# A helical minibinder on a HEPN domain protein

The binder covered a largely helical surface of the target, the pEK499-p136 HEPN domain-containing protein from Oceanospirillales. Nonpolar side chains clustered at one end of this surface, asparagines and an arginine crossed the middle, and a tyrosine lay beside a loop at the other end.

Target sequence: MDYENVVRDFAKRTRKNLEYIEQGKKEGNEVYEITHLINSCLGLLVLPHENYINSIPTTSLDKLKDQGWVVPQTINGTQPNDLKDLIRLLRNGVAHCNIAFTADSESKLDTLKIWNTQPRSGEKTWETELGFEELRSILFKFSDLILEHSEHDQTSDKL

Starting minibinder, 65 residues: SKMSKKAKKTYKKMVKAWEEYQDALGKAYDKAEEEGMKEAAKKSNKLAEEFFEKFMALWKEFLSN

Backbone model:
């Protein structure tokens, strides 16, 4: 399996299908937006092998904000140092099903919490709470990063 | 960080399930001009639920290896 082509394919397909899903929602149709977002996390964050995670840049959170990324607020535990840490924390939360939905005062789904734990104690080591549009924004930015790296790797031999 | 042979086989099934799901989503929405966006959304919701169940079962199998 050509790993770089698989990761590139994940990014392209996820982006295109999330755009389709948003179109359906905008037209007023019943769309399971939350399920689609979680599935997109599975494809973009969980399915890529650990070796891919190691190649993610260590861009600082301040620089990410300057580049237009949504940087999740840490509501529990230790804030990530950079993009690589952030992606690993999100991946680990989703992969272990450490996800909970919160509802507003009308029992309408509003946000989701994602967290990591210590393996033995179960104590939370990191937790964030995100609106669905914030998570969608992160996935689009991450997909852009994947596609930019693939093009760069094809045209440049930088050591 | 090396995967066992059994884990590699499960991982390939996960990749295939993901690719089939994304293909089916795309096809459902490509047909929206013919069948309408409401029907595409209905198909996509079913596909998403089926994929989540299938993927999570494979993921649990993957982690056990």

Two binder helices lay against this surface. Each trial made one or two swaps in the working design, the best sequence found up to that point, and was judged against it. All structures and binding effects described here came from computation, and none was measured.

## Helix 1 beside target Y20

The modelled grip of the Y29->R variant on the target tightened. On binder helix 1, the tyrosine had rested against target Y20 and I21. Arginine kept only Y20 and brought its positive charge near target K16, normally an unfavorable arrangement. However, target Y20 exchanged a hydrogen bond with binder D30 for bonds to binder S44 and the A40 backbone, which may have compensated. The swap entered the working design.

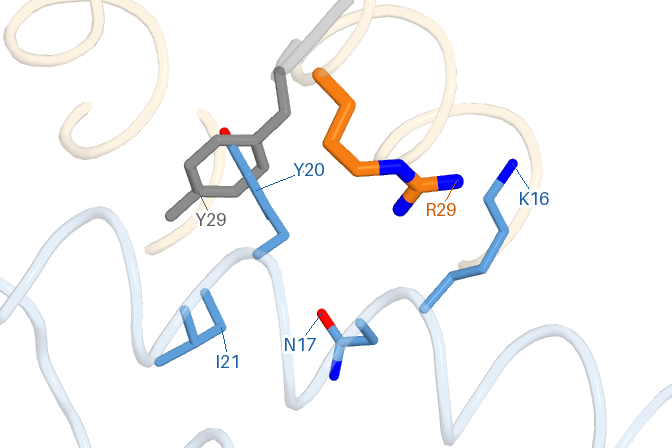
Y29->R near target K16, N17, Y20 and I21, with the old side chain gray, the new one orange and target residues blue. Dashes in these pictures mark polar contacts in a single prediction; the text follows the consensus of the predictions, so the two can differ.

## The nonpolar patch and the polar middle

Y11->N + W59->E left the design a much weaker binder in the prediction. Binder Y11 on helix 1 had leaned on target L47, and binder W59 on helix 2 had covered target V46 and A95, each ring also hydrogen-bonding to the target backbone. The variant could not be placed reliably. Stripping two aromatic rings from a nonpolar patch was a plausible cause, though their shares could not be separated.

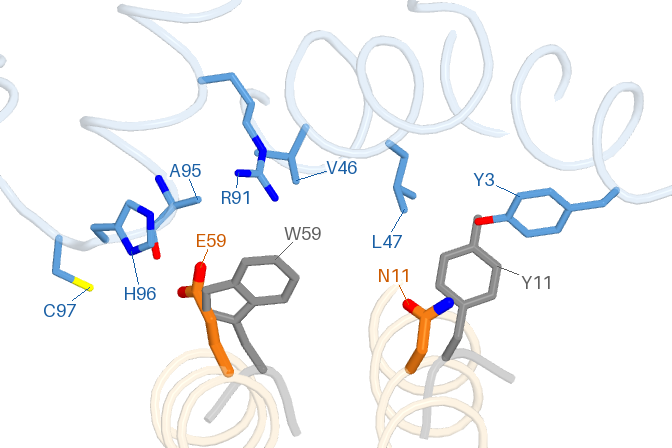
Y11->N + W59->E, with target residues including V46, L47 and A95.

Relative to the working design, Y21->D + F52->Y gave a far poorer predicted binder. Binder Y21 had touched and hydrogen-bonded to target N39, while binder F52 lay against target I38 and L42. No dependable binding arrangement emerged. The shorter, charged aspartate, the added hydroxyl near aliphatic side chains, or both could have been responsible.

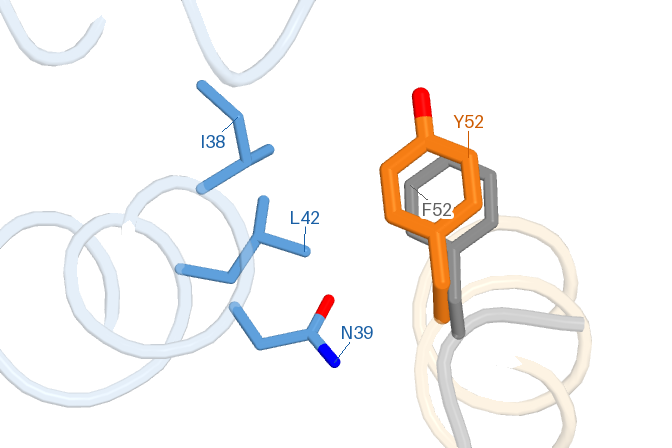
F52->Y beside target I38, N39 and L42.

On the next prediction, S44->Y + M56->E would have made binding much weaker. On helix 2, the small S44 had hydrogen-bonded to target Y20, and binder M56 had contacted target L42. The variant's position was too uncertain to read contacts from. Tyrosine may have crowded the first site, and glutamate would be a poor partner for leucine at the second.

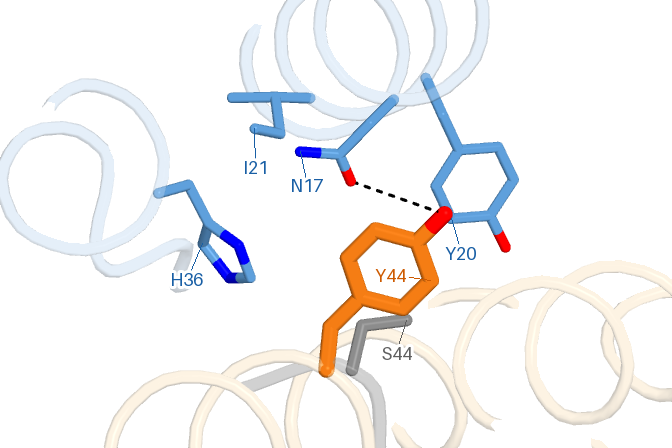
S44->Y among target N17, Y20, I21 and H36.

The computed grip of the Q22->W variant loosened sharply. The glutamine on helix 1 had rested against target R13, and with tryptophan there the binder found no well-defined placement. This swap came alone, so the loss belonged to it, perhaps because the rigid indole needed more room than the site offered.

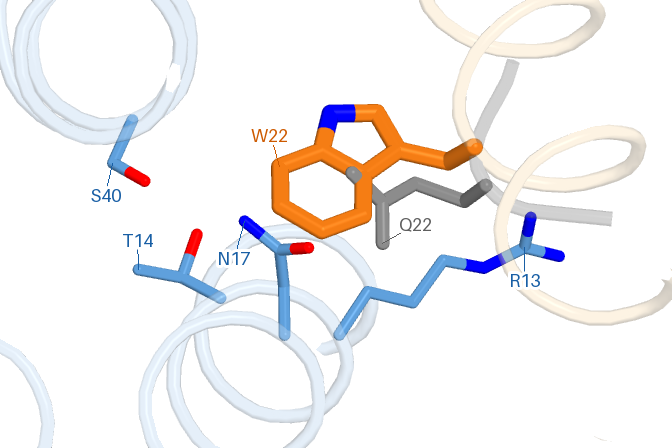
Q22->W facing target R13, T14, N17 and S40.

## The target loop and its flanking helices

N45->D + F52->Y left the binder with much weaker predicted binding. Binder N45 on helix 2 had hydrogen-bonded to target H36 and the backbone of target E30 and Y32. Aspartate, lacking the amide's donor group, lost the E30 bond. Binder Y52 only grazed target I38 and N39, where phenylalanine had fitted against I38 and L42. Either loss could have mattered.

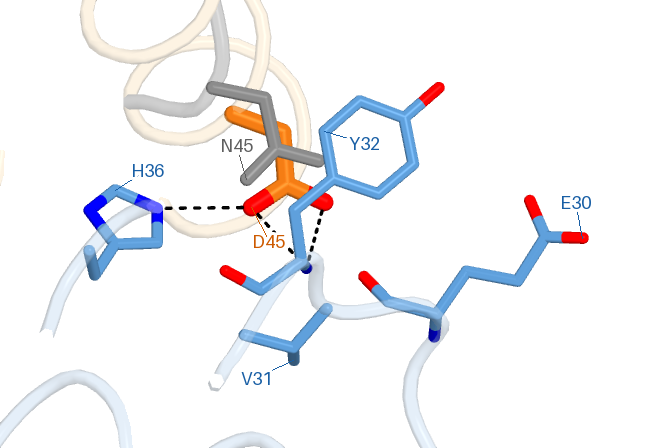
N45->D beside target E30, V31, Y32 and H36.

Compared with the working design, R29->F made a roughly equivalent binder in the model. Phenylalanine removed the charge near target K16 and contacted both Y20 and I21. Binder Q22 regained hydrogen bonds to target N17, but binder D23 lost its salt bridge to target R13, and some helix 2 contacts with target Y20 lapsed. Gains and losses apparently balanced, and arginine stayed.

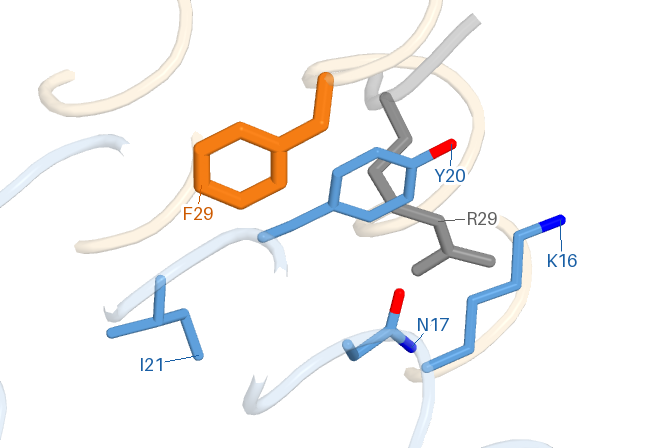
R29->F near target K16, N17, Y20 and I21.

As predicted, N45->W + W59->L would have weakened binding greatly. The first swap put a bulky ring where asparagine had bonded to the target loop. The second shrank the side chain covering target V46 and A95 and removed its hydrogen-bond donor. The resulting complex was too uncertain to show which change cost more.

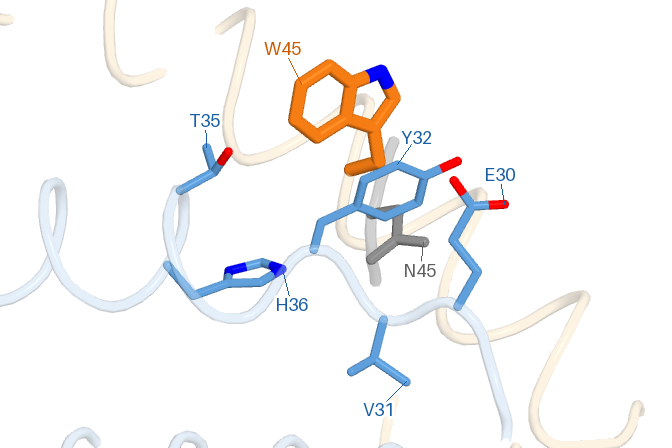
N45->W with target E30, V31, Y32, T35 and H36.

The predicted hold of the F52->W variant loosened. Tryptophan met the same target residues as phenylalanine, I38 and L42, while elsewhere binder S44 ceased to press on target Y20. The contacts offered no clear explanation, although position 52 may have had little tolerance for a larger ring.

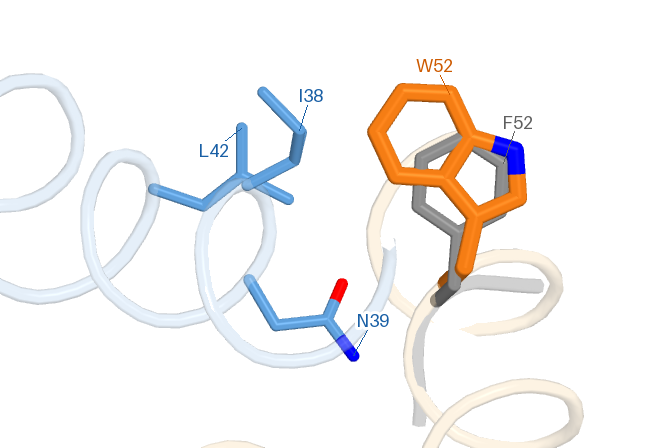
F52->W against target I38, N39 and L42.

R29->K + E49->A left a binder expected to bind more weakly. Lysine still touched target Y20, but the binder's A40 backbone lost its bond to that residue. On helix 2, E49 had lain along target Y32, whereas alanine merely brushed target T35. Keeping a positive charge at position 29 was not enough to preserve binding in this pair.

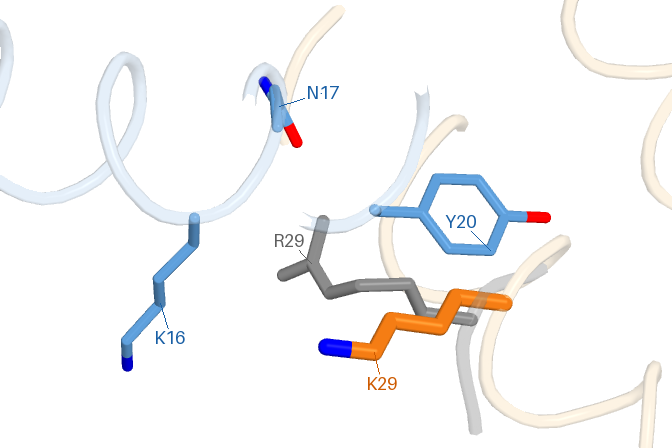
R29->K near target K16, N17 and Y20.

## Helix 1 across target L47 and R13

Against the working design, Y11->N + D23->Y produced a far poorer computed binder. Binder N11 scarcely reached target L47, giving up the tyrosine's packing and its hydrogen bond to the backbone. Binder Y23 made only glancing contact with target R13, where aspartate had formed a salt bridge. Each swap removed a well-matched interaction, so neither could be singled out.

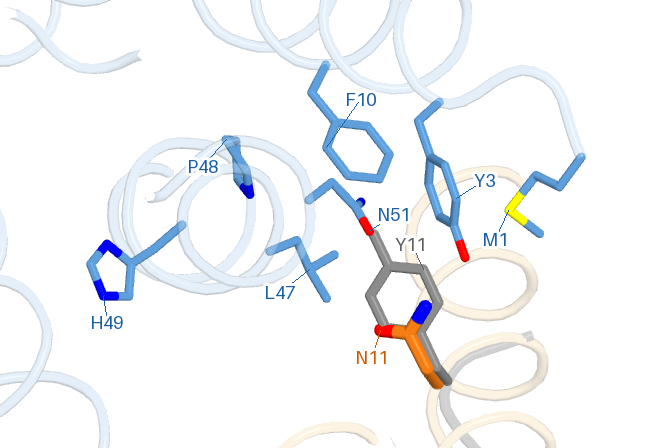
Y11->N with target residues including F10, L47, P48 and H49.

## The rim from target Y20 to Y32

The modelled grip of the R29->L variant loosened greatly. Leucine touched target N17, Y20 and I21, yet target Y20 lost its hydrogen bonds to both binder A40 and S44. Phenylalanine at this position had preserved the S44 bond. The effect of residue 29 on neighboring bonds may therefore have mattered more than its own packing.

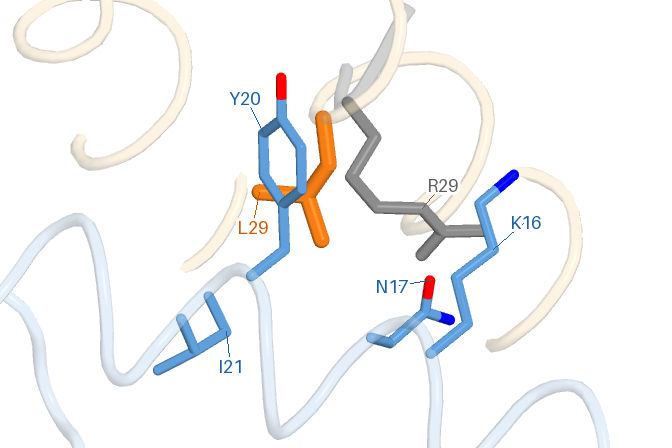
R29->L among target K16, N17, Y20 and I21.

A40->R left the design a much weaker predicted binder. The alanine on helix 2 had bonded to target Y20 through its backbone. Arginine formed a salt bridge with target E27 instead, while binder S44 lost its bond to target Y20 and binder M37 parted from target Y20 and G24. The new ion pair apparently could not repay those losses.

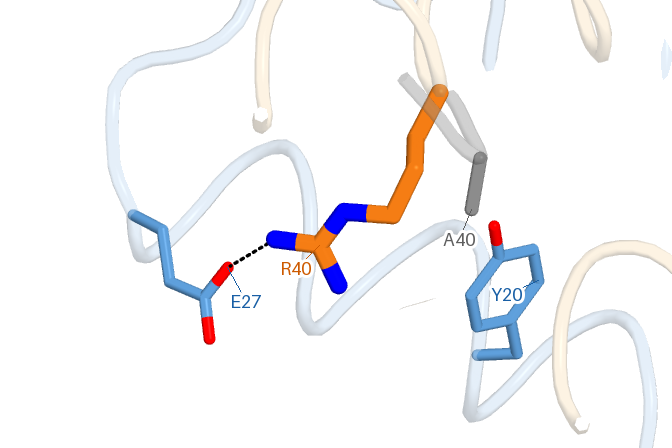
A40->R with target Y20 and E27.

Relative to the working design, N45->S made a poorer binder in the calculation. Serine still touched target Y32 but lost the contact with V31 and the asparagine's hydrogen bonds to target E30, Y32 and H36. Polarity alone seemed insufficient, and the site probably needed the reach and the paired donor and acceptor of an amide.

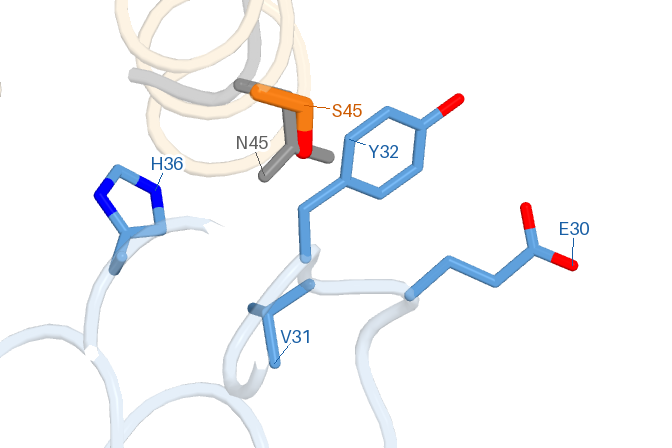
N45->S beside target E30, V31, Y32 and H36.

## Around target F10, R13 and N39

On this trial's prediction, Q22->L + F52->H would have made binding stronger. Binder L22 kept glutamine's contact with target R13 and added target F10, a natural partner for leucine. Binder H52 traded packing against target I38 and L42 for a hydrogen bond to N39. Binder E19 also met target F10 and no longer sat near the like charge of target D9. Neither swap was tested alone, and both were carried forward.

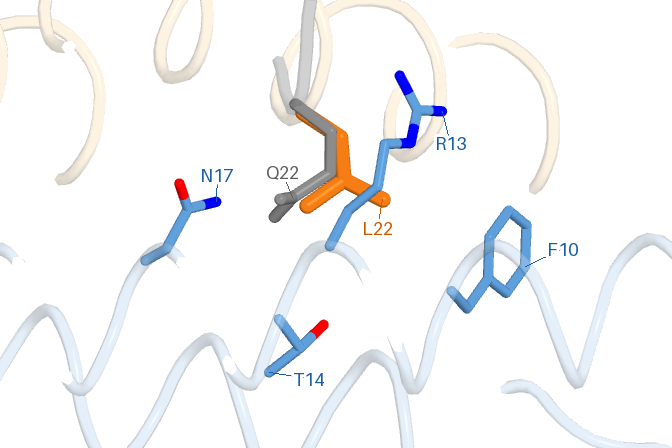
Q22->L facing target F10, R13, T14 and N17.

The computed grip of the D23->K + R29->E variant loosened severely. Binder D23 had paired with target R13, while binder R29 by then lay against target K16 and Y20 and hydrogen-bonded to N17. With both charges reversed, no trustworthy placement was found. Repulsion between the new lysine and target R13 was one possible cause, and loss of the binder arginine's contacts was another.

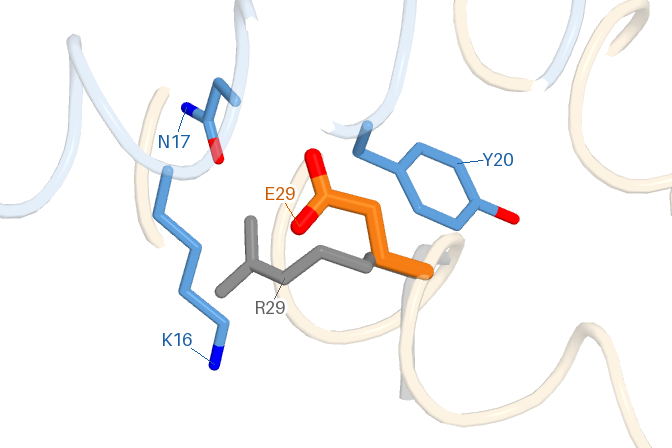
R29->E near target K16, N17 and Y20.

W18->Y left the design a stronger binder in the model. The tryptophan on helix 1 had contacted target F10, N39, G43 and L47. Tyrosine kept all but N39 and added a hydrogen bond to target T14, while binder V15 regained contact with target F10. The phenol seemed to suit a nonpolar site with a threonine hydroxyl within reach. It joined the working design.

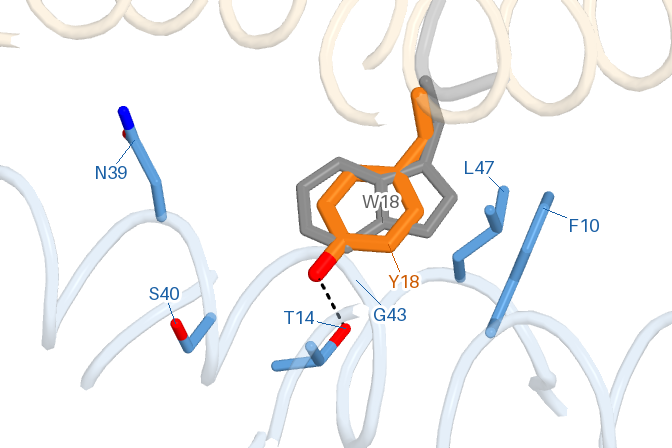
W18->Y with target residues including F10, T14, G43 and L47.

## Target L47 and the hollow beside V31

Compared with the working design, M14->L + A41->M made a better predicted binder. On helix 1, leucine only skimmed target L47, which methionine had contacted more fully. On helix 2, alanine had hardly reached the target loop, whereas M41 nestled among target Y20, I21, G24, N29 and V31. Binder A40 and S44 again hydrogen-bonded to target Y20. Filling this hollow with a flexible nonpolar chain was a plausible benefit, but the swaps were not separated. Both were kept.

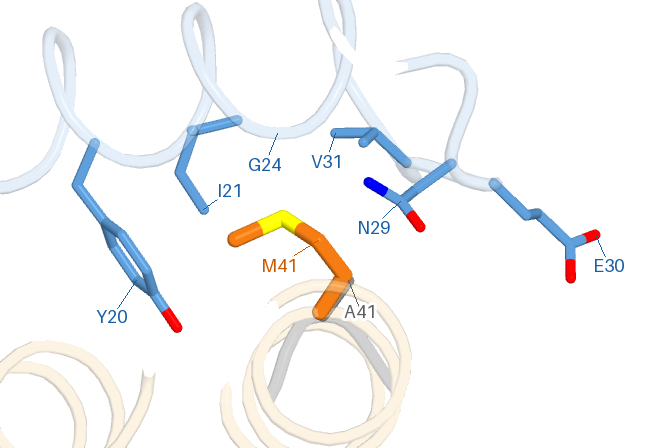
A41->M among target Y20, I21, G24, N29, E30 and V31.

## The interface as a whole

The best design overall carried M14->L + W18->Y + Q22->L + Y29->R + A41->M + F52->H and was predicted to bind far better than the starting minibinder.

Final sequence: SKMSKKAKKTYKKLVKAYEEYLDALGKARDKAEEEGMKEAMKKSNKLAEEFHEKFMALWKEFLSN

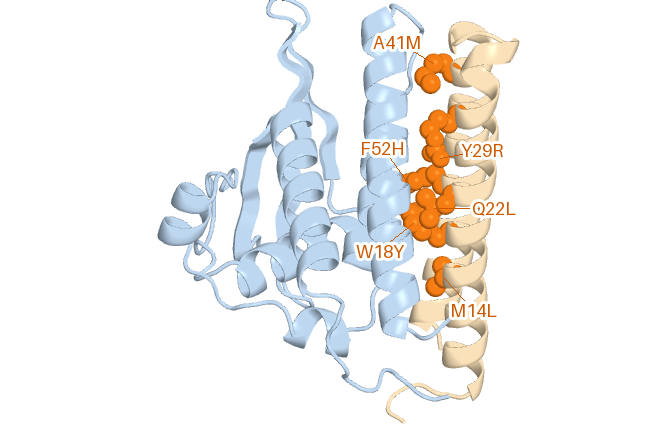
The final complex, with the target pale blue, the binder pale orange and side chains differing from the start as orange spheres.

The predictions favored a binder that covered the target's nonpolar patch with rings also able to form hydrogen bonds: Y11 at target L47, W59 at target V46 and A95, and Y18 between target F10 and L47, reaching T14. Support for positions 11 and 59 came only from paired swaps. The same caution applied to the nonpolar L22 against target F10, the polar H52 at target N39, and the long M41 beside target V31.

Elsewhere, the favored designs kept an acid at binder position 23 opposite target R13 and an asparagine at 45 bonded to the target loop. Around target Y20, they retained small residues at binder positions 40 and 44, with arginine at 29, where phenylalanine did about as well.

The predictions argued against tryptophan at binder positions 22 and 52, leucine at 29, arginine at 40 and serine at 45. Pairs that replaced interface rings with short polar or acidic chains, placed tyrosine at 52, or reversed the charges at 23 and 29 also fared badly. A new contact was no guarantee of better predicted binding when it came at the expense of those around it.